Redesigning a minibinder for a DUF3368 protein

The target is a DUF3368 domain-containing protein from Cytophagales: MHQEYSVTIADTSCLILLDKIGELHMLKRVFGTVQVTEEIAKEFNKPLPSWINIVAVTNKQYVQLIQLEVDLGEASAIAYAVESNIILLILDDWRARRLASKLNLKFTGTLGILLKAKELKLIERISPTLDKIQKTNFRFSDKVLKEILTLAGEN

The starting minibinder: MENLSRAELEELFWEYINILYWLDAAEDDDDGGGDAEEIRRRFSEEEFQYLRRAAIVFVRSSQ

Computed backbone of the complex, before any changes:
């Protein structure tokens, strides 16, 4: 089966990070169709670009159940992905990623988006973007950051 | 890698990214210590290097 995703659901942490470093449009350029749940839109608490569609989760009780394990935004994204077909999730938090994995959902993370953007030739280098990320509260280990740079050929 | 389509390389690339996230979580979380050891038991060094090589080819070959 060819891996084809009809939509990409961006979690709150990805939105906040990319917005904080001025790279939010990267989501549109990499994925085309981008959605967030109503819960994620509320957590972001800023105007969203017009190209991000806001969607509603039908099973609100399921959201409440999942929320026992992860934050509300993440729970809503996972619940939406379970209800829908061919969804790619963007999740950076290990708890959310572990749950999504147990549910056999498809997901990636913000670091993967940077490398994909370079592969698409949307950015020439990932290093300047990684430098901006390191100035935020978002943290990745030095080992992972070094490996990401190695994949990009930017050591 | 000469026999893989771009779509196949991309799938391996995304898989490798997810492995890196799991290893990153294991380093920063006391609970993750056991998870990191389980991940290493599940992957042979050969499998890990295969995925890593595919990710490098995927990211760099379009440049």
């Amino acid at each position: 089966m060819h891996q084809e995703y009809s939509v990409t659901i961006a979690d709150t942490s990805c939105l906040i990070l990319l917005d904080k470093i001025g790279e939010l449009h990267m989501l549109k350029r990499v994925f085309g169709t981008v959605q967030v749940t109503e819960e994620i839109a509320k957590e972001f608490n800023k105007p969203l670009p017009s190209w991000i569609n806001i969607v509603a989760v039908t099973n609100k009780q399921y959201v409440q159940l999942i929320q026992l394990e992860v934050d509300l935004g993440e729970a809503s994204a996972i619940a939406y992905a379970v209800e829908s077909n061919i969804i790619l999730l963007i999740l950076d938090d290990w708890r959310a990623r572990r749950l999504a994995s147990k549910l056999n959902l498809k997901f990636t993370g913000t670091l993967g988006i940077l490398l994909k953007a370079k592969e698409l030739k949307l950015i020439e280098r990932i290093s300047p973007t990684l430098d901006k990320i390191q100035k935020t509260n978002f943290r990745f280990s030095d080992k992972v950051l070094k490996e990401i740079l190695t994949l990009a050929g930017e050591n | 890698m000469e026999n893989l389509s771009r779509a196949e390389l991309e799938e391996l690339f995304w898989e490798y990214i997810n492995i890196l996230y799991w290893l990153d979580a294991a380093e920063d979380d006391d609970d993750g210590g056991g998870d990191a050891e389980e991940i290493r038991r599940r992957f042979s060094e050969e499998e890990f290097q295969y995925l890593r090589r595919a990710a490098i080819v995927f990211v760099r070959s379009s440049q």

All structures and binding changes here are computed, and none is confirmed by measurement.

1. The binder's Phe13 touches the target's Gly112 and Leu115, its Trp14 touches Thr108, Gly112 and Lys116, and its Gly32 and Phe43 lack steady contacts. Is the predicted effect of F13M, W14E, G32A and F43Y on affinity positive, negative or null? Positive, so this mutant becomes the working design. Met13 keeps Leu115, while Glu14 hydrogen-bonds to Thr108 and forms a salt bridge with Lys116, plausibly suiting that polar patch.

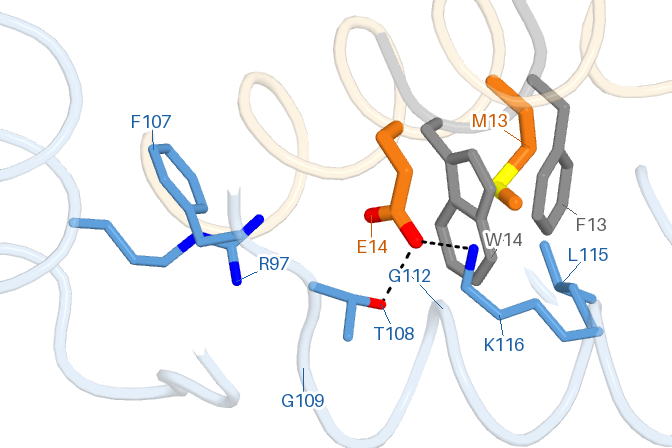
W14E and F13M near target Thr108, Leu115 and Lys116, with old side chains gray, new ones orange and target residues blue. Throughout, dashed lines are the polar contacts of just the one model drawn; the text follows the consensus of the predictions, so the two can differ.

2. The binder's Glu10 pairs with target Lys116; Ala55 and Ile56, in helix 3, meet target Leu151; Ser62 grazes target Lys121. Is the E10Y, A55E, I56L, S62E mutant predicted to bind more tightly or more loosely than the working design? Far more loosely. The pose shifts, the salt bridge goes, and Glu55 sits near target Glu147, probably repelling it.

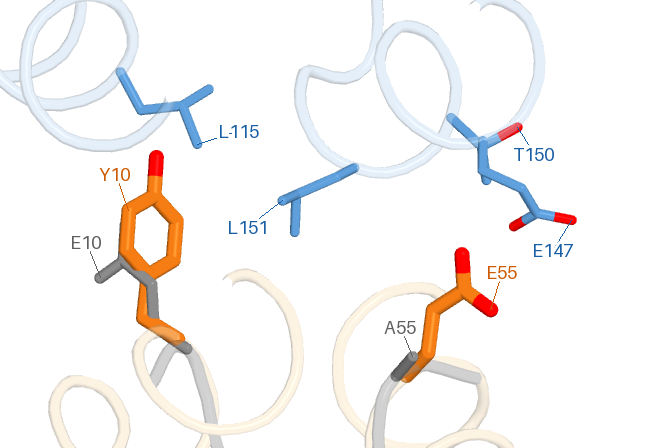
E10Y and A55E near target Leu115, Glu147 and Leu151, with the designs superimposed.

3. In binder helix 1, Glu10 and Glu14 pair with target Lys116, and Glu11 with target Lys106; Val59 touches target Leu115, Lys118 and Ala152. How do E10K, E11K, E14L and V59L change predicted affinity? They probably lower it. Leu59 keeps Leu115, but the former glutamate positions lose contact, suggesting that these lysines favor acidic partners.

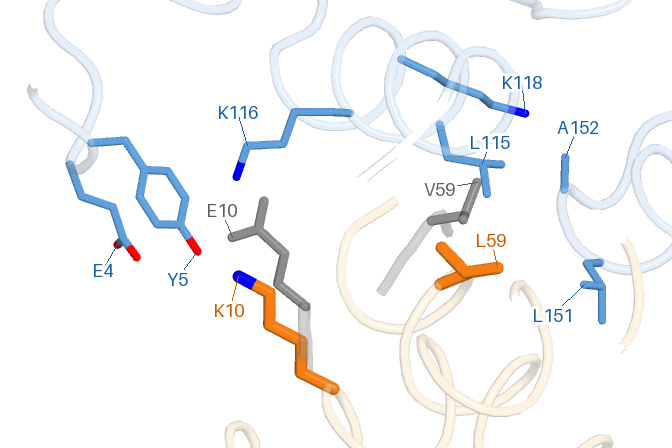
V59L and E10K near target Leu115, Lys116 and Leu151.

4. The binder's Met13 touches target Leu115, Asp24 hydrogen-bonds to target Ser141, and Glu27 and Asp29 pair with target Lys143 and Arg95. Is the predicted effect of M13L, D24N, E27Y and D29P positive, negative or null? Negative. Asn24 still bonds to Ser141's backbone, but Tyr27 and Pro29 cannot form salt bridges, and those to Lys116 vanish too, which may explain the decline.

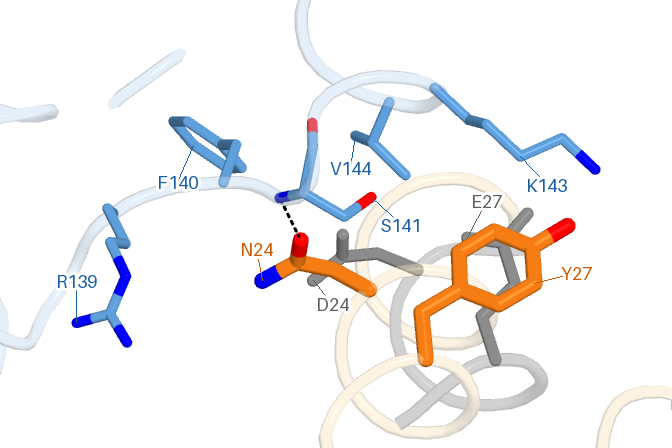
D24N and E27Y near target Ser141, Lys143 and Val144.

5. The binder's Met13 and Ile17 cover target Leu115, Ala32 grazes target Trp94, and Phe58 lies against target Lys116 and Glu119. Is the M13L, I17V, A32D, F58N mutant a tighter or looser binder in the model? Looser. Leu13 and Val17 only brush Leu115 and Asn58 loses contact, so thinner hydrophobic packing is a likely cause.

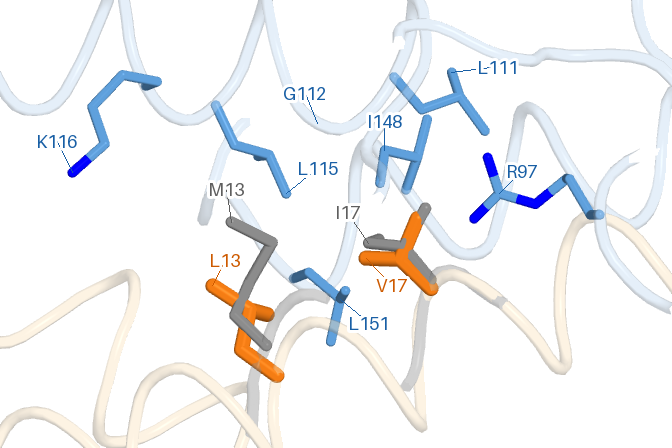
I17V and M13L near target Leu111, Gly112 and Leu115.

6. The binder's Leu20 touches target Glu147, Phe58 meets target Lys116 and Glu119, and Arg60 bonds to the target backbone at Thr150 and Leu151. How do L20M, F58Y and R60K change predicted affinity? They probably leave it unchanged, and the working design stays. Met20 adds target Ile148 and Tyr58 preserves the ring's contacts. Lys60 loses the bonds, which seem dispensable.

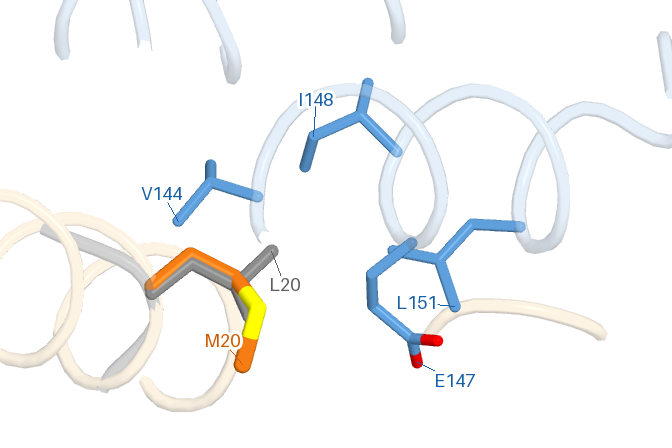
L20M near target Glu147 and Ile148.

7. The binder's Asp24 bonds to target Ser141, Leu20 touches target Glu147, Val59 meets target Leu115, and Gln63 grazes target Lys118. Is the predicted effect of L20I, D24G, V59I and Q63A positive, negative or null? Negative. Both isoleucines keep contact, but Gly24 gives up the hydrogen bonds and most packing, a possible cost.

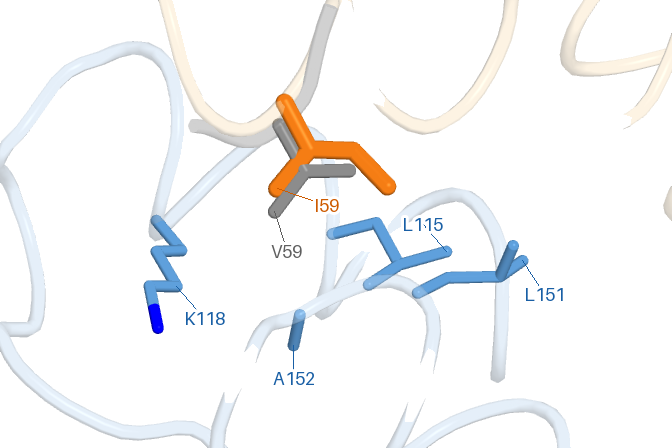
V59I near target Leu115, Leu151 and Ala152.

8. The binder's Glu14 engages target Thr108 and Lys116, Asn18 hydrogen-bonds to target Arg97, and Gly34 and Ser62 make glancing contacts. Is the E14L, N18F, G34N, S62G mutant predicted to be tighter or looser? Looser. Leu14 touches Thr108 and Phe18 touches target Arg97, Ser101 and Phe107, but nonpolar contact apparently cannot replace the lost polar bonds.

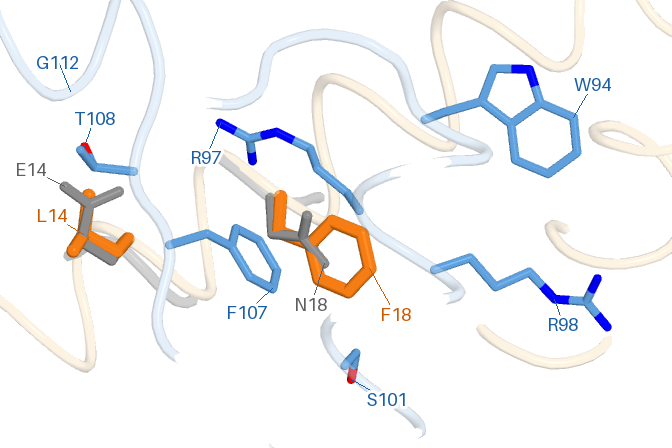
E14L and N18F near target Arg97, Phe107 and Thr108.

9. The binder's Trp22 touches target Trp94, while Asp24 and Arg60 bond to target Ser141 and the Thr150–Leu151 backbone, respectively. How do W22A, D24S and R60N change predicted affinity? Probably very little, and they are not kept. Ser24 and Asn60 retain only faint contacts, so neither set of bonds looks essential, though binder Asp35's new hold on Trp94 may compensate.

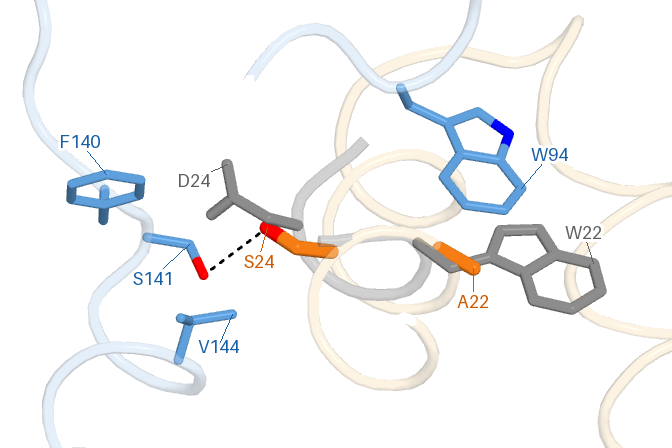
D24S and W22A near target Trp94, Ser141 and Val144.

10. The binder's Trp22 meets target Trp94, whereas Asp28, ending helix 1, and Asp35, in helix 2, have no steady partner. Is the predicted effect of W22A, D28Q and D35Y positive, negative or null? Positive, making this the working design. Gln28 hydrogen-bonds to target Arg139's backbone, and Tyr35 rests against target Trp94 and Arg98, surfaces suited to an aromatic ring. Ala22 makes no contact, so the other two are likelier contributors.

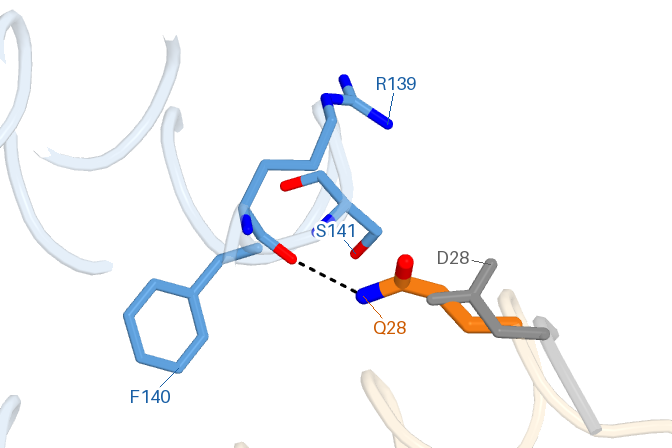
D28Q near target Arg139, Phe140 and Ser141.

11. The binder's Glu10 pairs with target Lys116, while Glu11 and Gln63 graze target Lys106 and Lys121. Is the E10D, E11A, Q63Y mutant predicted to be tighter or looser? Neither, so the working design stands. Asp10 preserves the salt bridge, suggesting that charge matters more than length here. Ala11 and Tyr63 lose only marginal contacts.

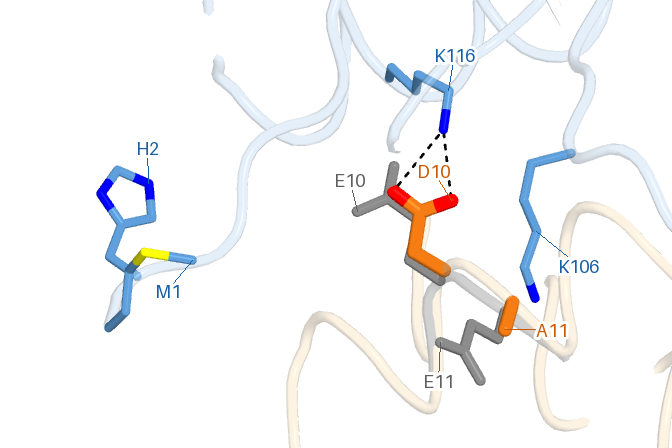
E10D and E11A near target Lys106 and Lys116.

12. The binder's Tyr21 lies among target Arg97, Leu111 and Phe140, bonding to target Asp92 and the Thr110–Leu111 backbone. Arg6 pairs with target Glu119, Asp24 bonds to target Ser141, and Gln63 grazes target Lys121. How do R6P, Y21N, D24E and Q63N change predicted affinity? They probably leave it level, and are not adopted. Asn21 bonds to Asp92's backbone, Glu24 keeps Ser141, and Asn63 bonds to Glu119's backbone. The contacts do not explain why losing the ring costs so little.

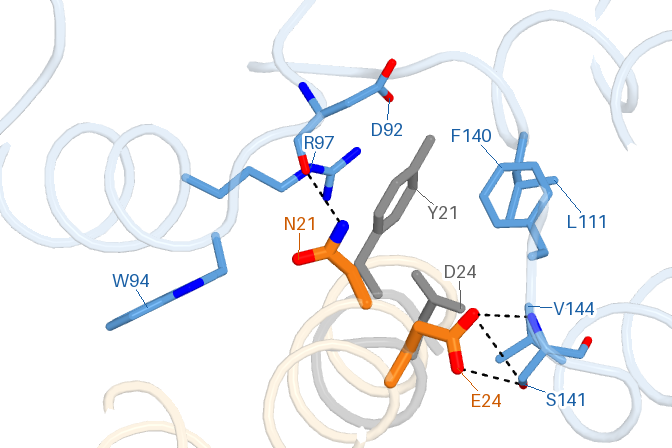
Y21N and D24E near target Asp92, Arg97 and Ser141.

13. The binder's Glu14 bonds to target Thr108, Ile17 touches target Leu115, Tyr35 meets target Trp94 and Arg98, and Ser62 bonds to target Glu119 and Lys121. Is the predicted effect of E14Y, I17A, Y35H and S62L positive, negative or null? Negative. Tyr14 packs without hydrogen bonding, Ala17 leaves Leu115, His35 loses Arg98 and Leu62 detaches; any of these could contribute.

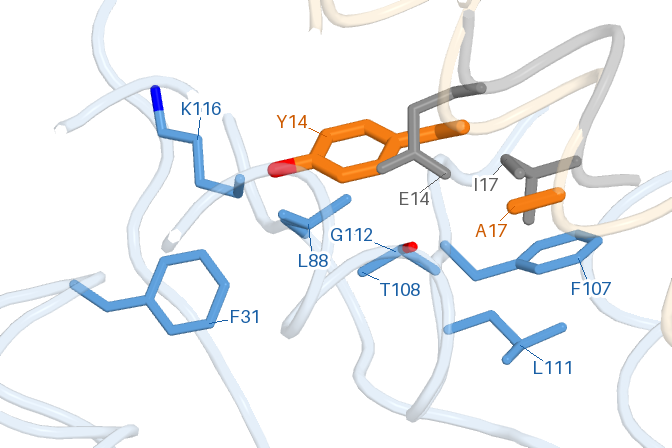
E14Y and I17A near target Thr108, Leu111 and Gly112.

14. The binder's Glu10 and Phe58 flank target Lys116, while Asp24 and Glu27 meet target Ser141. Is the E10G, D24F, E27Y, F58L mutant predicted to be tighter or looser? Much looser. Gly10 and Leu58 abandon Lys116, Phe24 cannot hydrogen-bond to Ser141, and Tyr27 only skims it. Weakening both ends of the interface probably explains the large drop.

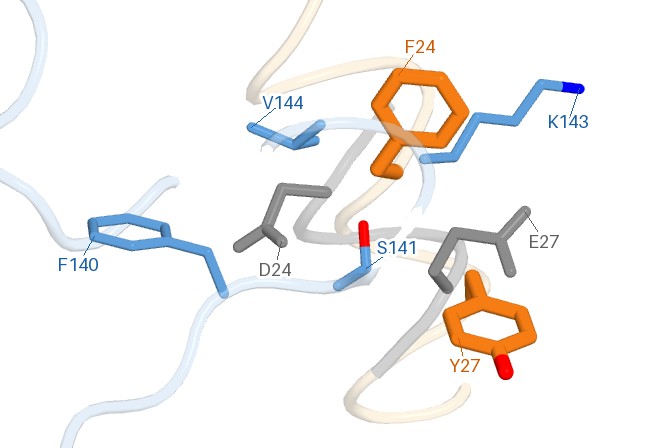
D24F and E27Y near target Ser141, Lys143 and Val144.

15. The binder's Met13 touches target Leu115, Gln28 bonds to target Arg139, and Ala32 and Tyr35 meet target Trp94. How do M13F, Q28D, A32G and Y35D, all returns to starting residues, change predicted affinity? They probably lower it. Phe13 touches more of the target and Asp35 pairs with target Arg98, yet Asp28 and Gly32 lose contact and binder Ile17 leaves Leu115, losses that may outweigh the gains.

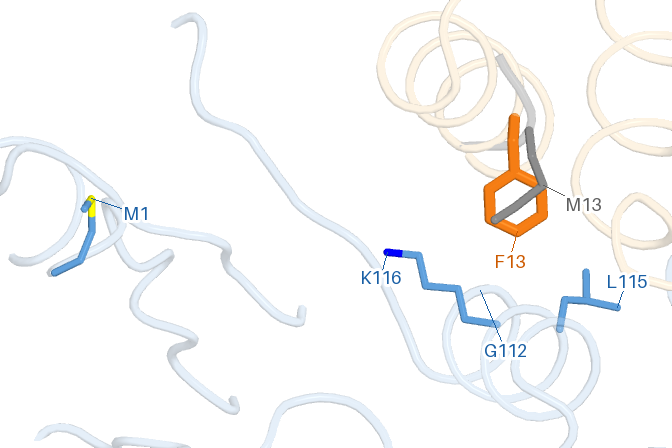
M13F near target Gly112, Leu115 and Lys116.

16. The binder's Tyr21 bonds to target Asp92, Glu27 touches target Ser141, and Asp31 and Arg52 pair with target Arg95 and Glu147. Is the predicted effect of Y21M, E27H, D31L and R52D positive, negative or null? Strongly negative. The model finds no reliable binding arrangement, so explanations are tentative: Met21 lacks a polar tip, Leu31 lacks charge, and Asp52 might repel Glu147.

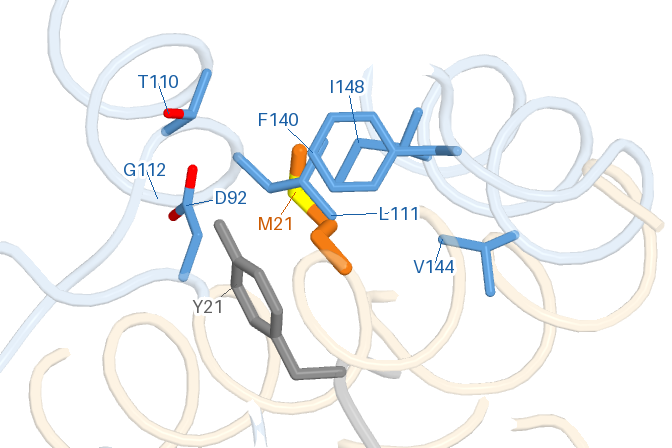
Y21M overlaid on the earlier design's pose, near target Asp92, Leu111 and Phe140.

17. The binder's Asp24 bonds to target Ser141, Arg42 grazes target Ser101, and Arg60 bonds to the target's Thr150–Leu151 backbone. Is the D24H, R42Q, R60L mutant predicted to be tighter or looser? Neither, and the working design remains. His24 keeps the Ser141 backbone bond and touches target Phe140 and Val144, apparently substituting adequately. Leu60 meets target Ala152 instead, and Gln42 makes no contact.

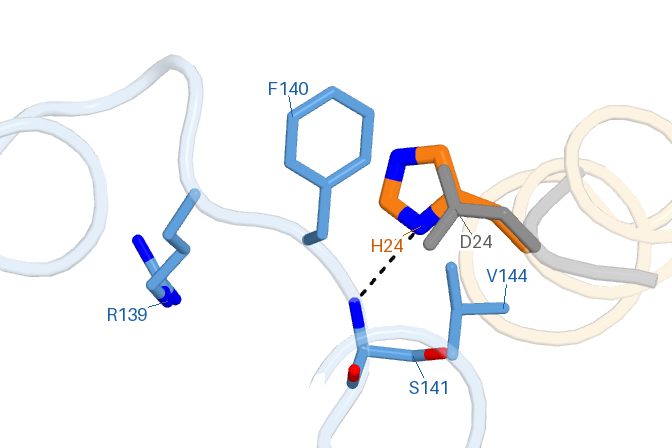
D24H near target Phe140, Ser141 and Val144.

The best design overall is mutant 10, carrying F13M, W14E, W22A, D28Q, G32A, D35Y and F43Y: MENLSRAELEELMEEYINILYALDAAEQDDDAGGYAEEIRRRYSEEEFQYLRRAAIVFVRSSQ

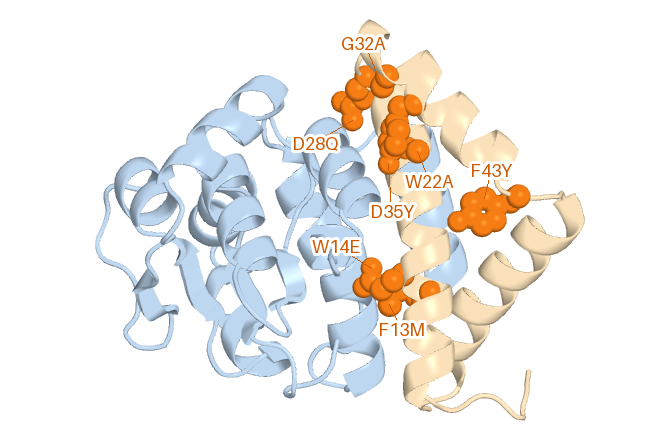
The final complex, with the target pale blue, the binder pale orange and side chains changed from the start as orange spheres.

Because replacements come in groups, no single one is proven decisive. The predictions favor binder Met13, Ile17 and Val59 over the target's hydrophobic Leu115, an acid at 10 and an aromatic at 58 beside target Lys116, and Glu14 at target Thr108. They also favor Gln28 reaching target Arg139's backbone and Tyr35 against target Trp94 and Arg98. Binder Tyr21 makes extensive contacts around target Asp92, although asparagine is tolerated in one combination. Position 24, facing target Ser141, accepts Asp, Glu, Ser or His, though the Asn, Gly and Phe mutants fare worse. Position 60 is permissive.

The predictions argue against placing acids at binder positions 52 or 55 near target Glu147, shrinking Ile17, removing the charge at 10, 14 or 27, and trading the hydrogen bonds of Asn18 or Ser62 for nonpolar residues.